# Mutating a nanobody against a SUF system regulator

Our target is the SUF system Fe-S cluster assembly regulator from Gammaproteobacteria.

Target sequence: MLKISKLLDYGLLVVVTIAQNDSNPYSAAKIAEFTGLNIPTVRKLLNQLSLANIVTSKRGIEGGYTLVSDSRDITVLDIVKCVEKDVNLTECCDLQKKCSLGNCMVSGYWKVLNSQLLSLLSKTSIYDIVNNKDKS

Starting nanobody: EVQLVESGGGLVQTGDSLRLSCAASGSTLYINPMAWFRQAPGKQRELVARVTYAGTTDYADFAKVRFTISRDTAKQTVYLQMSSLRPEDTAVYYCAVLTPRGDYWGQGTQVTVSS

Here is the predicted structure of the unmutated complex.
Amino acid sequence: MLKISKLLDYGLLVVVTIAQNDSNPYSAAKIAEFTGLNIPTVRKLLNQLSLANIVTSKRGIEGGYTLVSDSRDITVLDIVKCVEKDVNLTECCDLQKKCSLGNCMVSGYWKVLNSQLLSLLSKTSIYDIVNNKDKS
Amino acid sequence: EVQLVESGGGLVQTGDSLRLSCAASGSTLYINPMAWFRQAPGKQRELVARVTYAGTTDYADFAKVRFTISRDTAKQTVYLQMSSLRPEDTAVYYCAVLTPRGDYWGQGTQVTVSS
């Protein structure tokens, strides 16, 4: 069964929390308090998000985290790529790997589904989540 | 628009239990903490309990032993289970969603504990 990892769920939670609080940036400790996540988890996620140029910190311990780009320009797919090693549904969808079955008759179907999944994830922005605009 | 509707209040006797419910509608802001507050006549509104998205809870000292907050994300509902009720628990109980940009409040439900 397709299942969202806890790390992805928590990564989205952290980014949305930062986006909601654009006027008064939260420190890592405050983000942990607000979300209920433990501080080591929040620090790991903030590091991953920072390396991917999704968030940035202001100077000092009393600084906080902000988005590098407008929340309308940051998608769910961006967060998935940041926190997940592999976004493909099956090995057949990974262009660097061949299907283990050798002649998998359904590999074309999985490639289509994988492309549709990625497209869907790229259509939802962090702005949409914060402002509840992805309801259609 | 976030709308919060509390239910489950009423008149009970000292020692009774009561379960409050709060249904959120109109918005999916459930990733924010949800909380119960209460306000007794002549007093300021005070936190009873709070629960975060990750499930971490926080209780006022008077509630730590006798009250339990929980949430059902699928129903967008938060509950307050109150046990061993005392007359001093008499108050209007409010459900809230706590956000960095401001809090959303229900209209409140009356709980009255007779001696």

The binder begins on a site formed by the target's helical residues Leu13, Val16, Gln20, Phe34 and Thr35 and neighbouring loops. Numbering is sequential along each chain and follows no antibody scheme. Nothing here is measured; structures and outcomes alike are computed. Each step mutates the best design so far, the baseline.

## Step 1: p.Leu98Glu

Q: With p.Leu98Glu in CDR3, does the binder become less sticky?

A: No, it is predicted to become stickier, and Glu98 joins the baseline. Both side chains only graze target Phe34, so the contacts leave the gain unexplained.

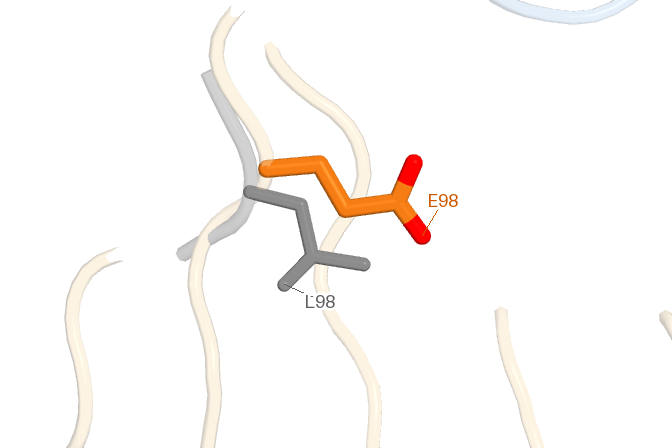
Close-up of p.Leu98Glu, old side chain gray and new orange, with no target residue (blue in other close-ups) near enough to draw. Dashes in these pictures mark polar contacts in a single prediction; the discussion ignores those that don't recur across predictions.

## Step 2: p.Glu98Arg

Q: Could p.Glu98Arg cost the binder some grip?

A: Yes, the predicted grip loosens drastically, so Glu98 stays. Glutamate brushes target Phe34, whereas the arginine variant cannot be placed reliably. Since glutamate beats leucine too, this position may prefer negative charge.

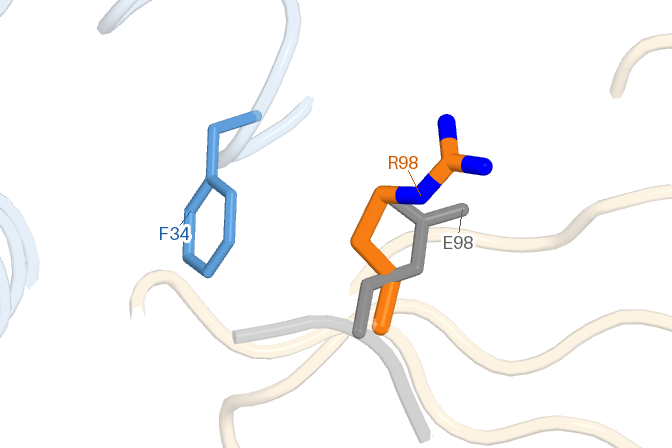
Mutation p.Glu98Arg beside target Phe34.

## Step 3: p.Ser27Asp

Q: If we introduce p.Ser27Asp in CDR1, should the binder improve?

A: No, expect no meaningful change; we keep serine. It skims target Asn132, and aspartate adds only a glancing contact with target Lys133.

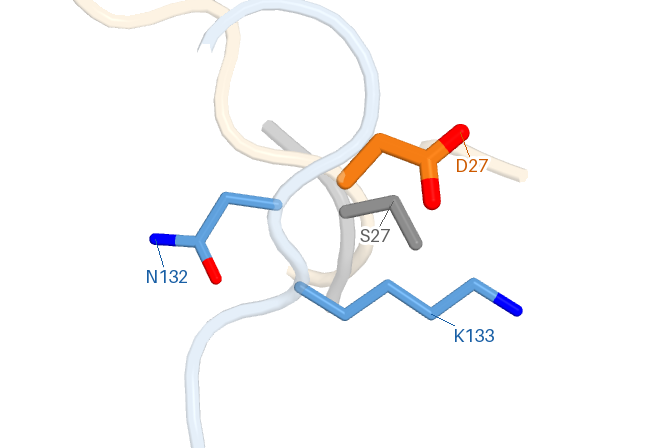
Mutation p.Ser27Asp with target Asn132 and Lys133.

## Step 4: p.Leu29Ile

Q: Does p.Leu29Ile in CDR1 make the binder less sticky?

A: No, it is modelled as about equally sticky, and the baseline stands. Leucine's faint contacts with target Gln20 and Val130 disappear, while binder Thr28 settles against that valine.

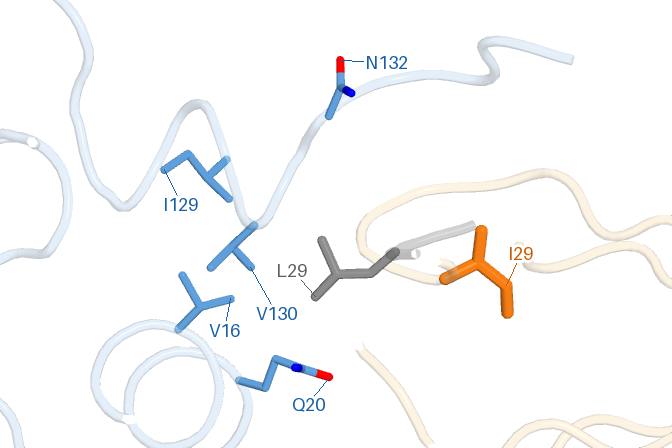
Mutation p.Leu29Ile near target Gln20, Ile129 and Val130.

## Step 5: p.Tyr53Pro + p.Thr99Ser

Q: Could p.Tyr53Pro + p.Thr99Ser, in CDR2 and CDR3, weaken the grip?

A: No, the predicted grip tightens, and both carry forward. Proline gives up tyrosine's hydrogen bond to target Asp9 but keeps target Leu13 and adds Thr35. Serine, like threonine, hardly meets the target. Binder Ser27, Ile31 and Ala54 gain contacts with target Ile129, Gln20 and Leu37, respectively, though some CDR1 packing is lost. Neither mutation can take sole credit.

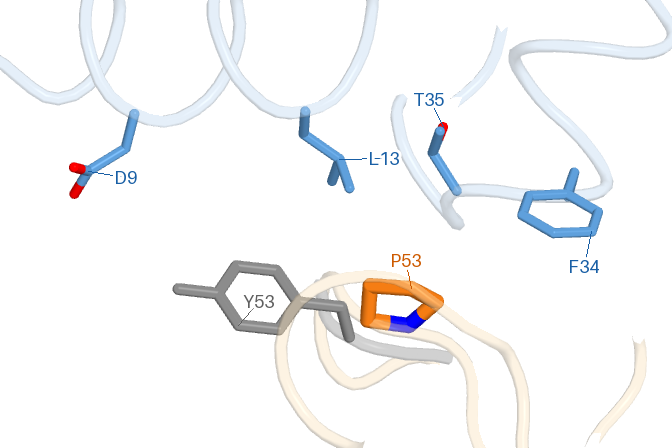
Mutation p.Tyr53Pro among target Asp9, Leu13, Phe34 and Thr35.

## Step 6: p.Pro53Asn

Q: Should we expect p.Pro53Asn to improve the binder?

A: No, expect a steep decline; proline stays. Asparagine holds target Leu13 but loses Thr35, and the three contacts just gained elsewhere vanish, although others form. Proline's rigid ring may give CDR2 a shape that suits this surface.

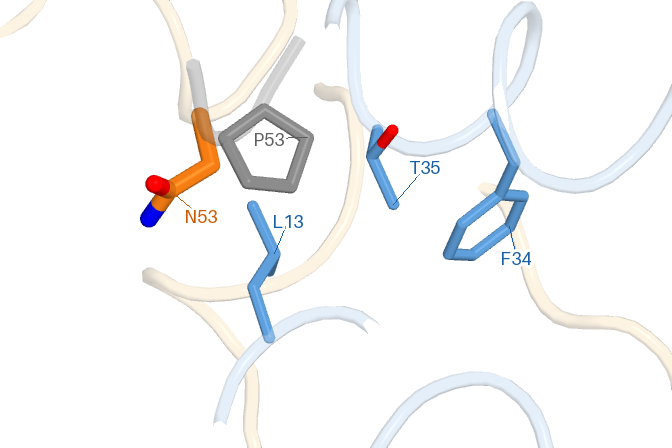
Mutation p.Pro53Asn with target Leu13, Phe34 and Thr35.

## Step 7: p.Arg50Tyr + p.Ala54Tyr

Q: With p.Arg50Tyr + p.Ala54Tyr in CDR2, is the binder less sticky?

A: Yes, it is predicted to be far less sticky, and we keep neither. Arg50 lightly touches target Glu33 and Phe34, while Ala54 bonds backbone to backbone with target Thr35 and nestles against Gly36 and Leu37. The variant has no dependable placement. Crowding at position 54 is plausible, but either tyrosine could be responsible.

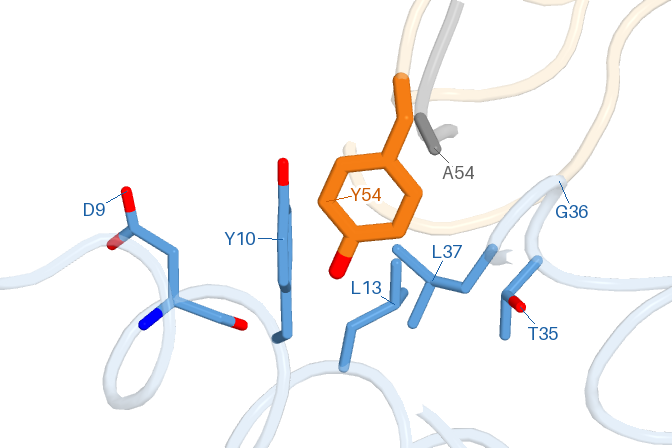
Mutation p.Ala54Tyr, laid onto the baseline's pose, near target Thr35, Gly36 and Leu37.

## Step 8: p.Pro53Asn + p.Ser99Ala

Q: Could p.Pro53Asn + p.Ser99Ala cost some grip?

A: Yes, the computed grip loosens greatly, so the baseline holds. Proline's fit against target Leu13 and Thr35 gives way to an uncertain complex. Asparagine is already damaging alone, and alanine does not rescue it.

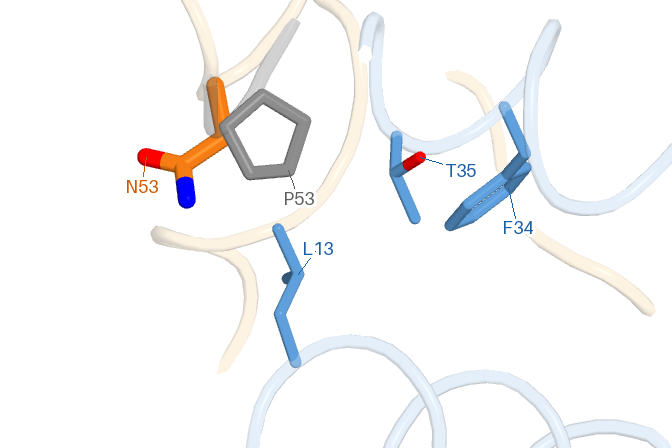
Mutation p.Pro53Asn beside target Leu13, Phe34 and Thr35.

## Step 9: p.Tyr30Ser + p.Pro33Phe

Q: If we introduce p.Tyr30Ser + p.Pro33Phe in CDR1, should the binder improve?

A: No, expect a large decline; both are dropped. Tyr30 grazes target Leu13 and Pro33 rests on target Phe34, but the variant finds no convincing position. Phenylalanine may be too bulky, though the pair cannot be separated.

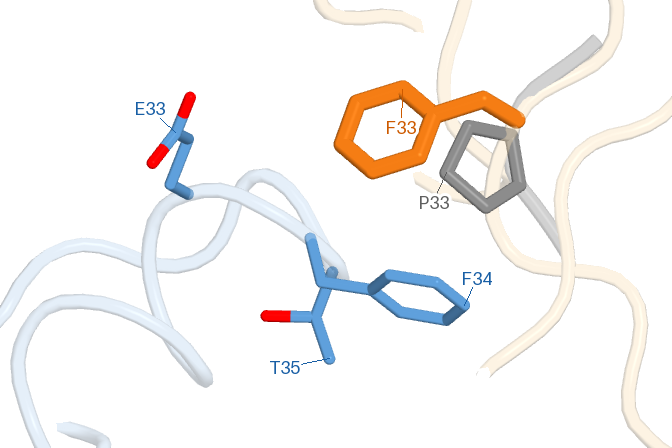
Mutation p.Pro33Phe, laid onto the baseline's pose, with target Glu33, Phe34 and Thr35.

## Step 10: p.Ile31Trp + p.Arg101Asn

Q: Does p.Ile31Trp + p.Arg101Asn, in CDR1 and CDR3, leave the binder less sticky?

A: No, it is predicted to be stickier, and both enter the baseline. Isoleucine packs against target Val16 alone; tryptophan's broad ring spans a largely hydrophobic patch of target Leu12, Leu13, Val16, Ile129 and Lys133. Asparagine keeps arginine's bond to the target Gln20 backbone and replaces its salt bridge to Asp22 with hydrogen bonds.

The target's C-terminal tail also engages: binder Val2 and Ser25 meet its Asp134, and binder Ser27 switches from target Ile129 to the Lys133 backbone. The gain belongs to the pair.

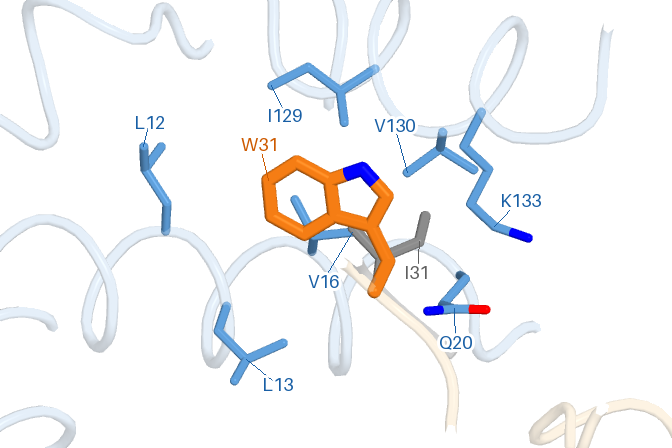
Mutation p.Ile31Trp among target Leu12, Leu13, Val16, Ile129 and Lys133.

## Step 11: p.Pro53Tyr

Q: Could p.Pro53Tyr loosen the grip?

A: Yes, the modelled grip loosens, and we retain proline. Tyrosine regains its hydrogen bond to target Asp9 but loses Thr35, and the new tail contacts go. Proline's shape apparently matters more than that bond.

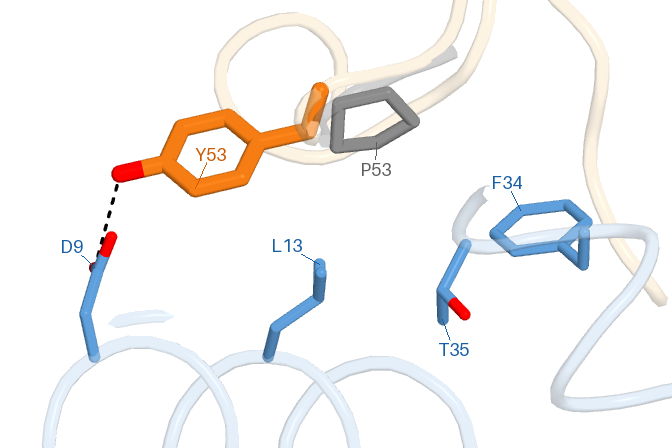
Mutation p.Pro53Tyr with target Asp9, Leu13 and Thr35.

## Step 12: p.Trp31Tyr

Q: Should p.Trp31Tyr bring an improvement?

A: No, expect a decline; tryptophan stays. Tyrosine reaches only Val16 and Ile129 of the target patch, and tail contacts slip. This single change suggests that the larger ring's coverage matters.

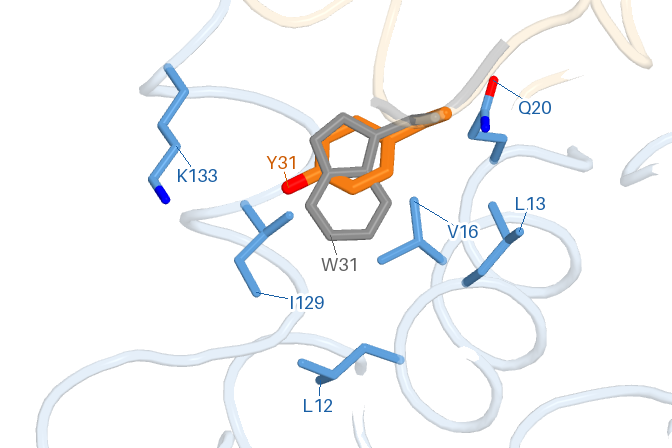
Mutation p.Trp31Tyr among target Leu12, Leu13, Val16 and Ile129.

## Step 13: p.Ser27Asp + p.Pro33Val

Q: With p.Ser27Asp + p.Pro33Val, does stickiness fall?

A: Yes, predicted stickiness falls, so neither is kept. Aspartate bonds to target Asn132 instead of the Lys133 backbone, and other tail contacts break, while valine still meets target Phe34. Aspartate, harmless in step 3, may now disturb the tail, but valine could also contribute.

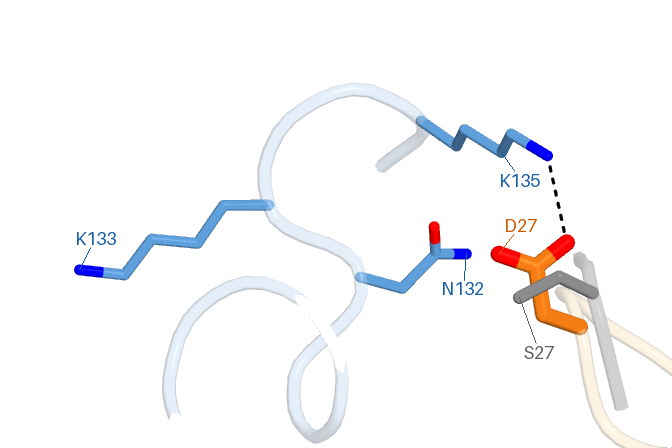
Mutation p.Ser27Asp near target Asn132, Lys133 and Lys135.

## Step 14: p.Tyr30Met + p.Pro100Ala

Q: Could p.Tyr30Met + p.Pro100Ala cost the binder some hold?

A: Yes, the predicted hold weakens, and the baseline stands. Methionine, like tyrosine, merely brushes target Leu13. In CDR3, proline lies against target Gln20, Asn21, Tyr26 and Phe34, whereas alanine retains only Asn21. That makes alanine the likelier cause, though it is untested alone and tail contacts also go.

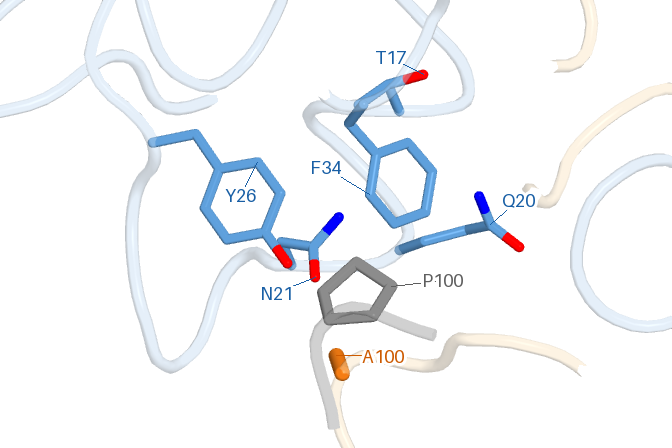
Mutation p.Pro100Ala with target Gln20, Asn21, Tyr26 and Phe34.

## Step 15: p.Ser27Arg + p.Ala54Pro

Q: If we introduce p.Ser27Arg + p.Ala54Pro, should the binder improve?

A: No, expect a decline; both are discarded. Arginine only skims the tail, losing serine's bonds to target Lys133. Proline reaches target Tyr10 and Leu13 but loses alanine's backbone bond to Thr35, perhaps because it has no amide hydrogen. Either loss could outweigh the contacts gained.

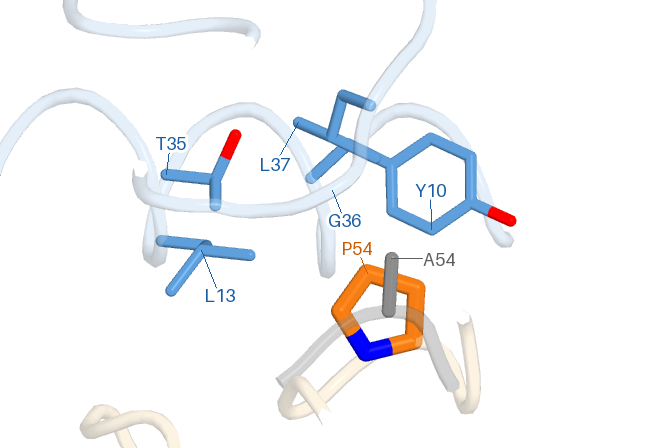
Mutation p.Ala54Pro among target Tyr10, Leu13, Thr35 and Leu37.

## Step 16: p.Trp31Tyr + p.Asn101Gly

Q: Is the p.Trp31Tyr + p.Asn101Gly variant less sticky?

A: Yes, it is computed to be less sticky, and we keep the baseline. Tyrosine again covers less of the patch, and glycine loses asparagine's bonds to target Gln20 and Asp22. Since tyrosine hurts alone, glycine's share is unclear.

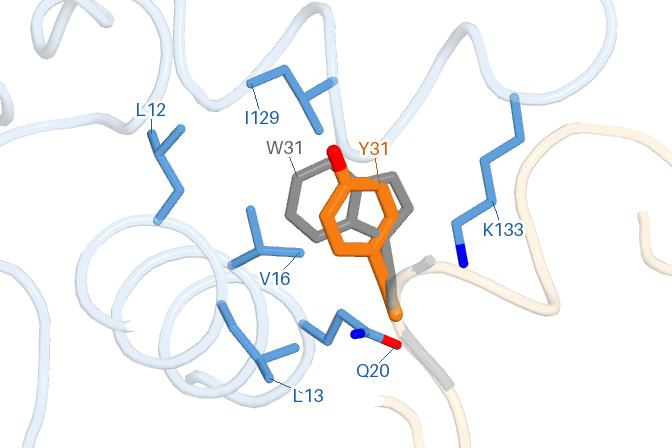
Mutation p.Trp31Tyr beside target Leu13, Val16, Ile129 and Lys133.

## Step 17: p.Ser27Val + p.Asn101Val

Q: Could p.Ser27Val + p.Asn101Val cost some grip?

A: Yes, the predicted grip loosens, and neither carries forward. Val27 loses serine's bonds to target Lys133; Val101 leaves target Asp22 and only grazes Gln20. Valine's side chain cannot hydrogen-bond, which may matter at either site.

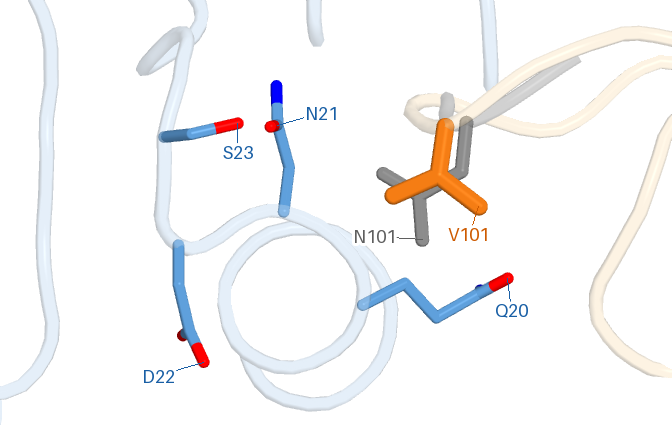
Mutation p.Asn101Val with target Gln20, Asn21, Asp22 and Ser23.

## What this target wants

The best design comes from step 10 and carries p.Ile31Trp + p.Tyr53Pro + p.Leu98Glu + p.Thr99Ser + p.Arg101Asn. It is predicted to be far better than the start, with a confidently modelled interface.

Final sequence: EVQLVESGGGLVQTGDSLRLSCAASGSTLYWNPMAWFRQAPGKQRELVARVTPAGTTDYADFAKVRFTISRDTAKQTVYLQMSSLRPEDTAVYYCAVESPNGDYWGQGTQVTVSS

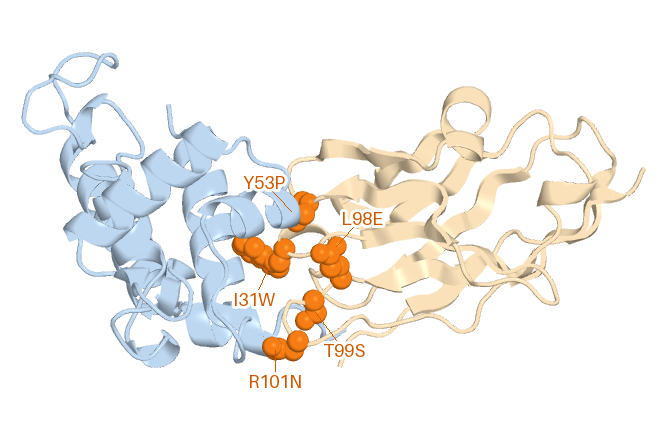
The whole final complex, target pale blue and binder pale orange, with side chains that differ from the start as orange spheres.

The predictions favor a broad aromatic at binder position 31, where tryptophan covers the target's hydrophobic patch better than tyrosine. At 53 they favor proline against target Leu13 and Thr35, over tyrosine or asparagine. At 98 they favor glutamate and strongly disfavor arginine. Single mutations support all three preferences.

Paired mutations give more tentative advice. The predictions favor keeping binder Pro33 and Pro100 against target Phe34, a small residue with a free backbone amide at 54, and compact polar side chains at 27 and 101, facing target Lys133 and Asp22. They discourage bulky aromatics at 33 and 54. Binder Ser99 has no demonstrated benefit of its own.

The favored design also hydrogen-bonds to the target's tail through binder residues 25 to 28. These bonds look worth preserving, but even distant mutations disturb them, so they may reflect a good overall fit as much as cause it.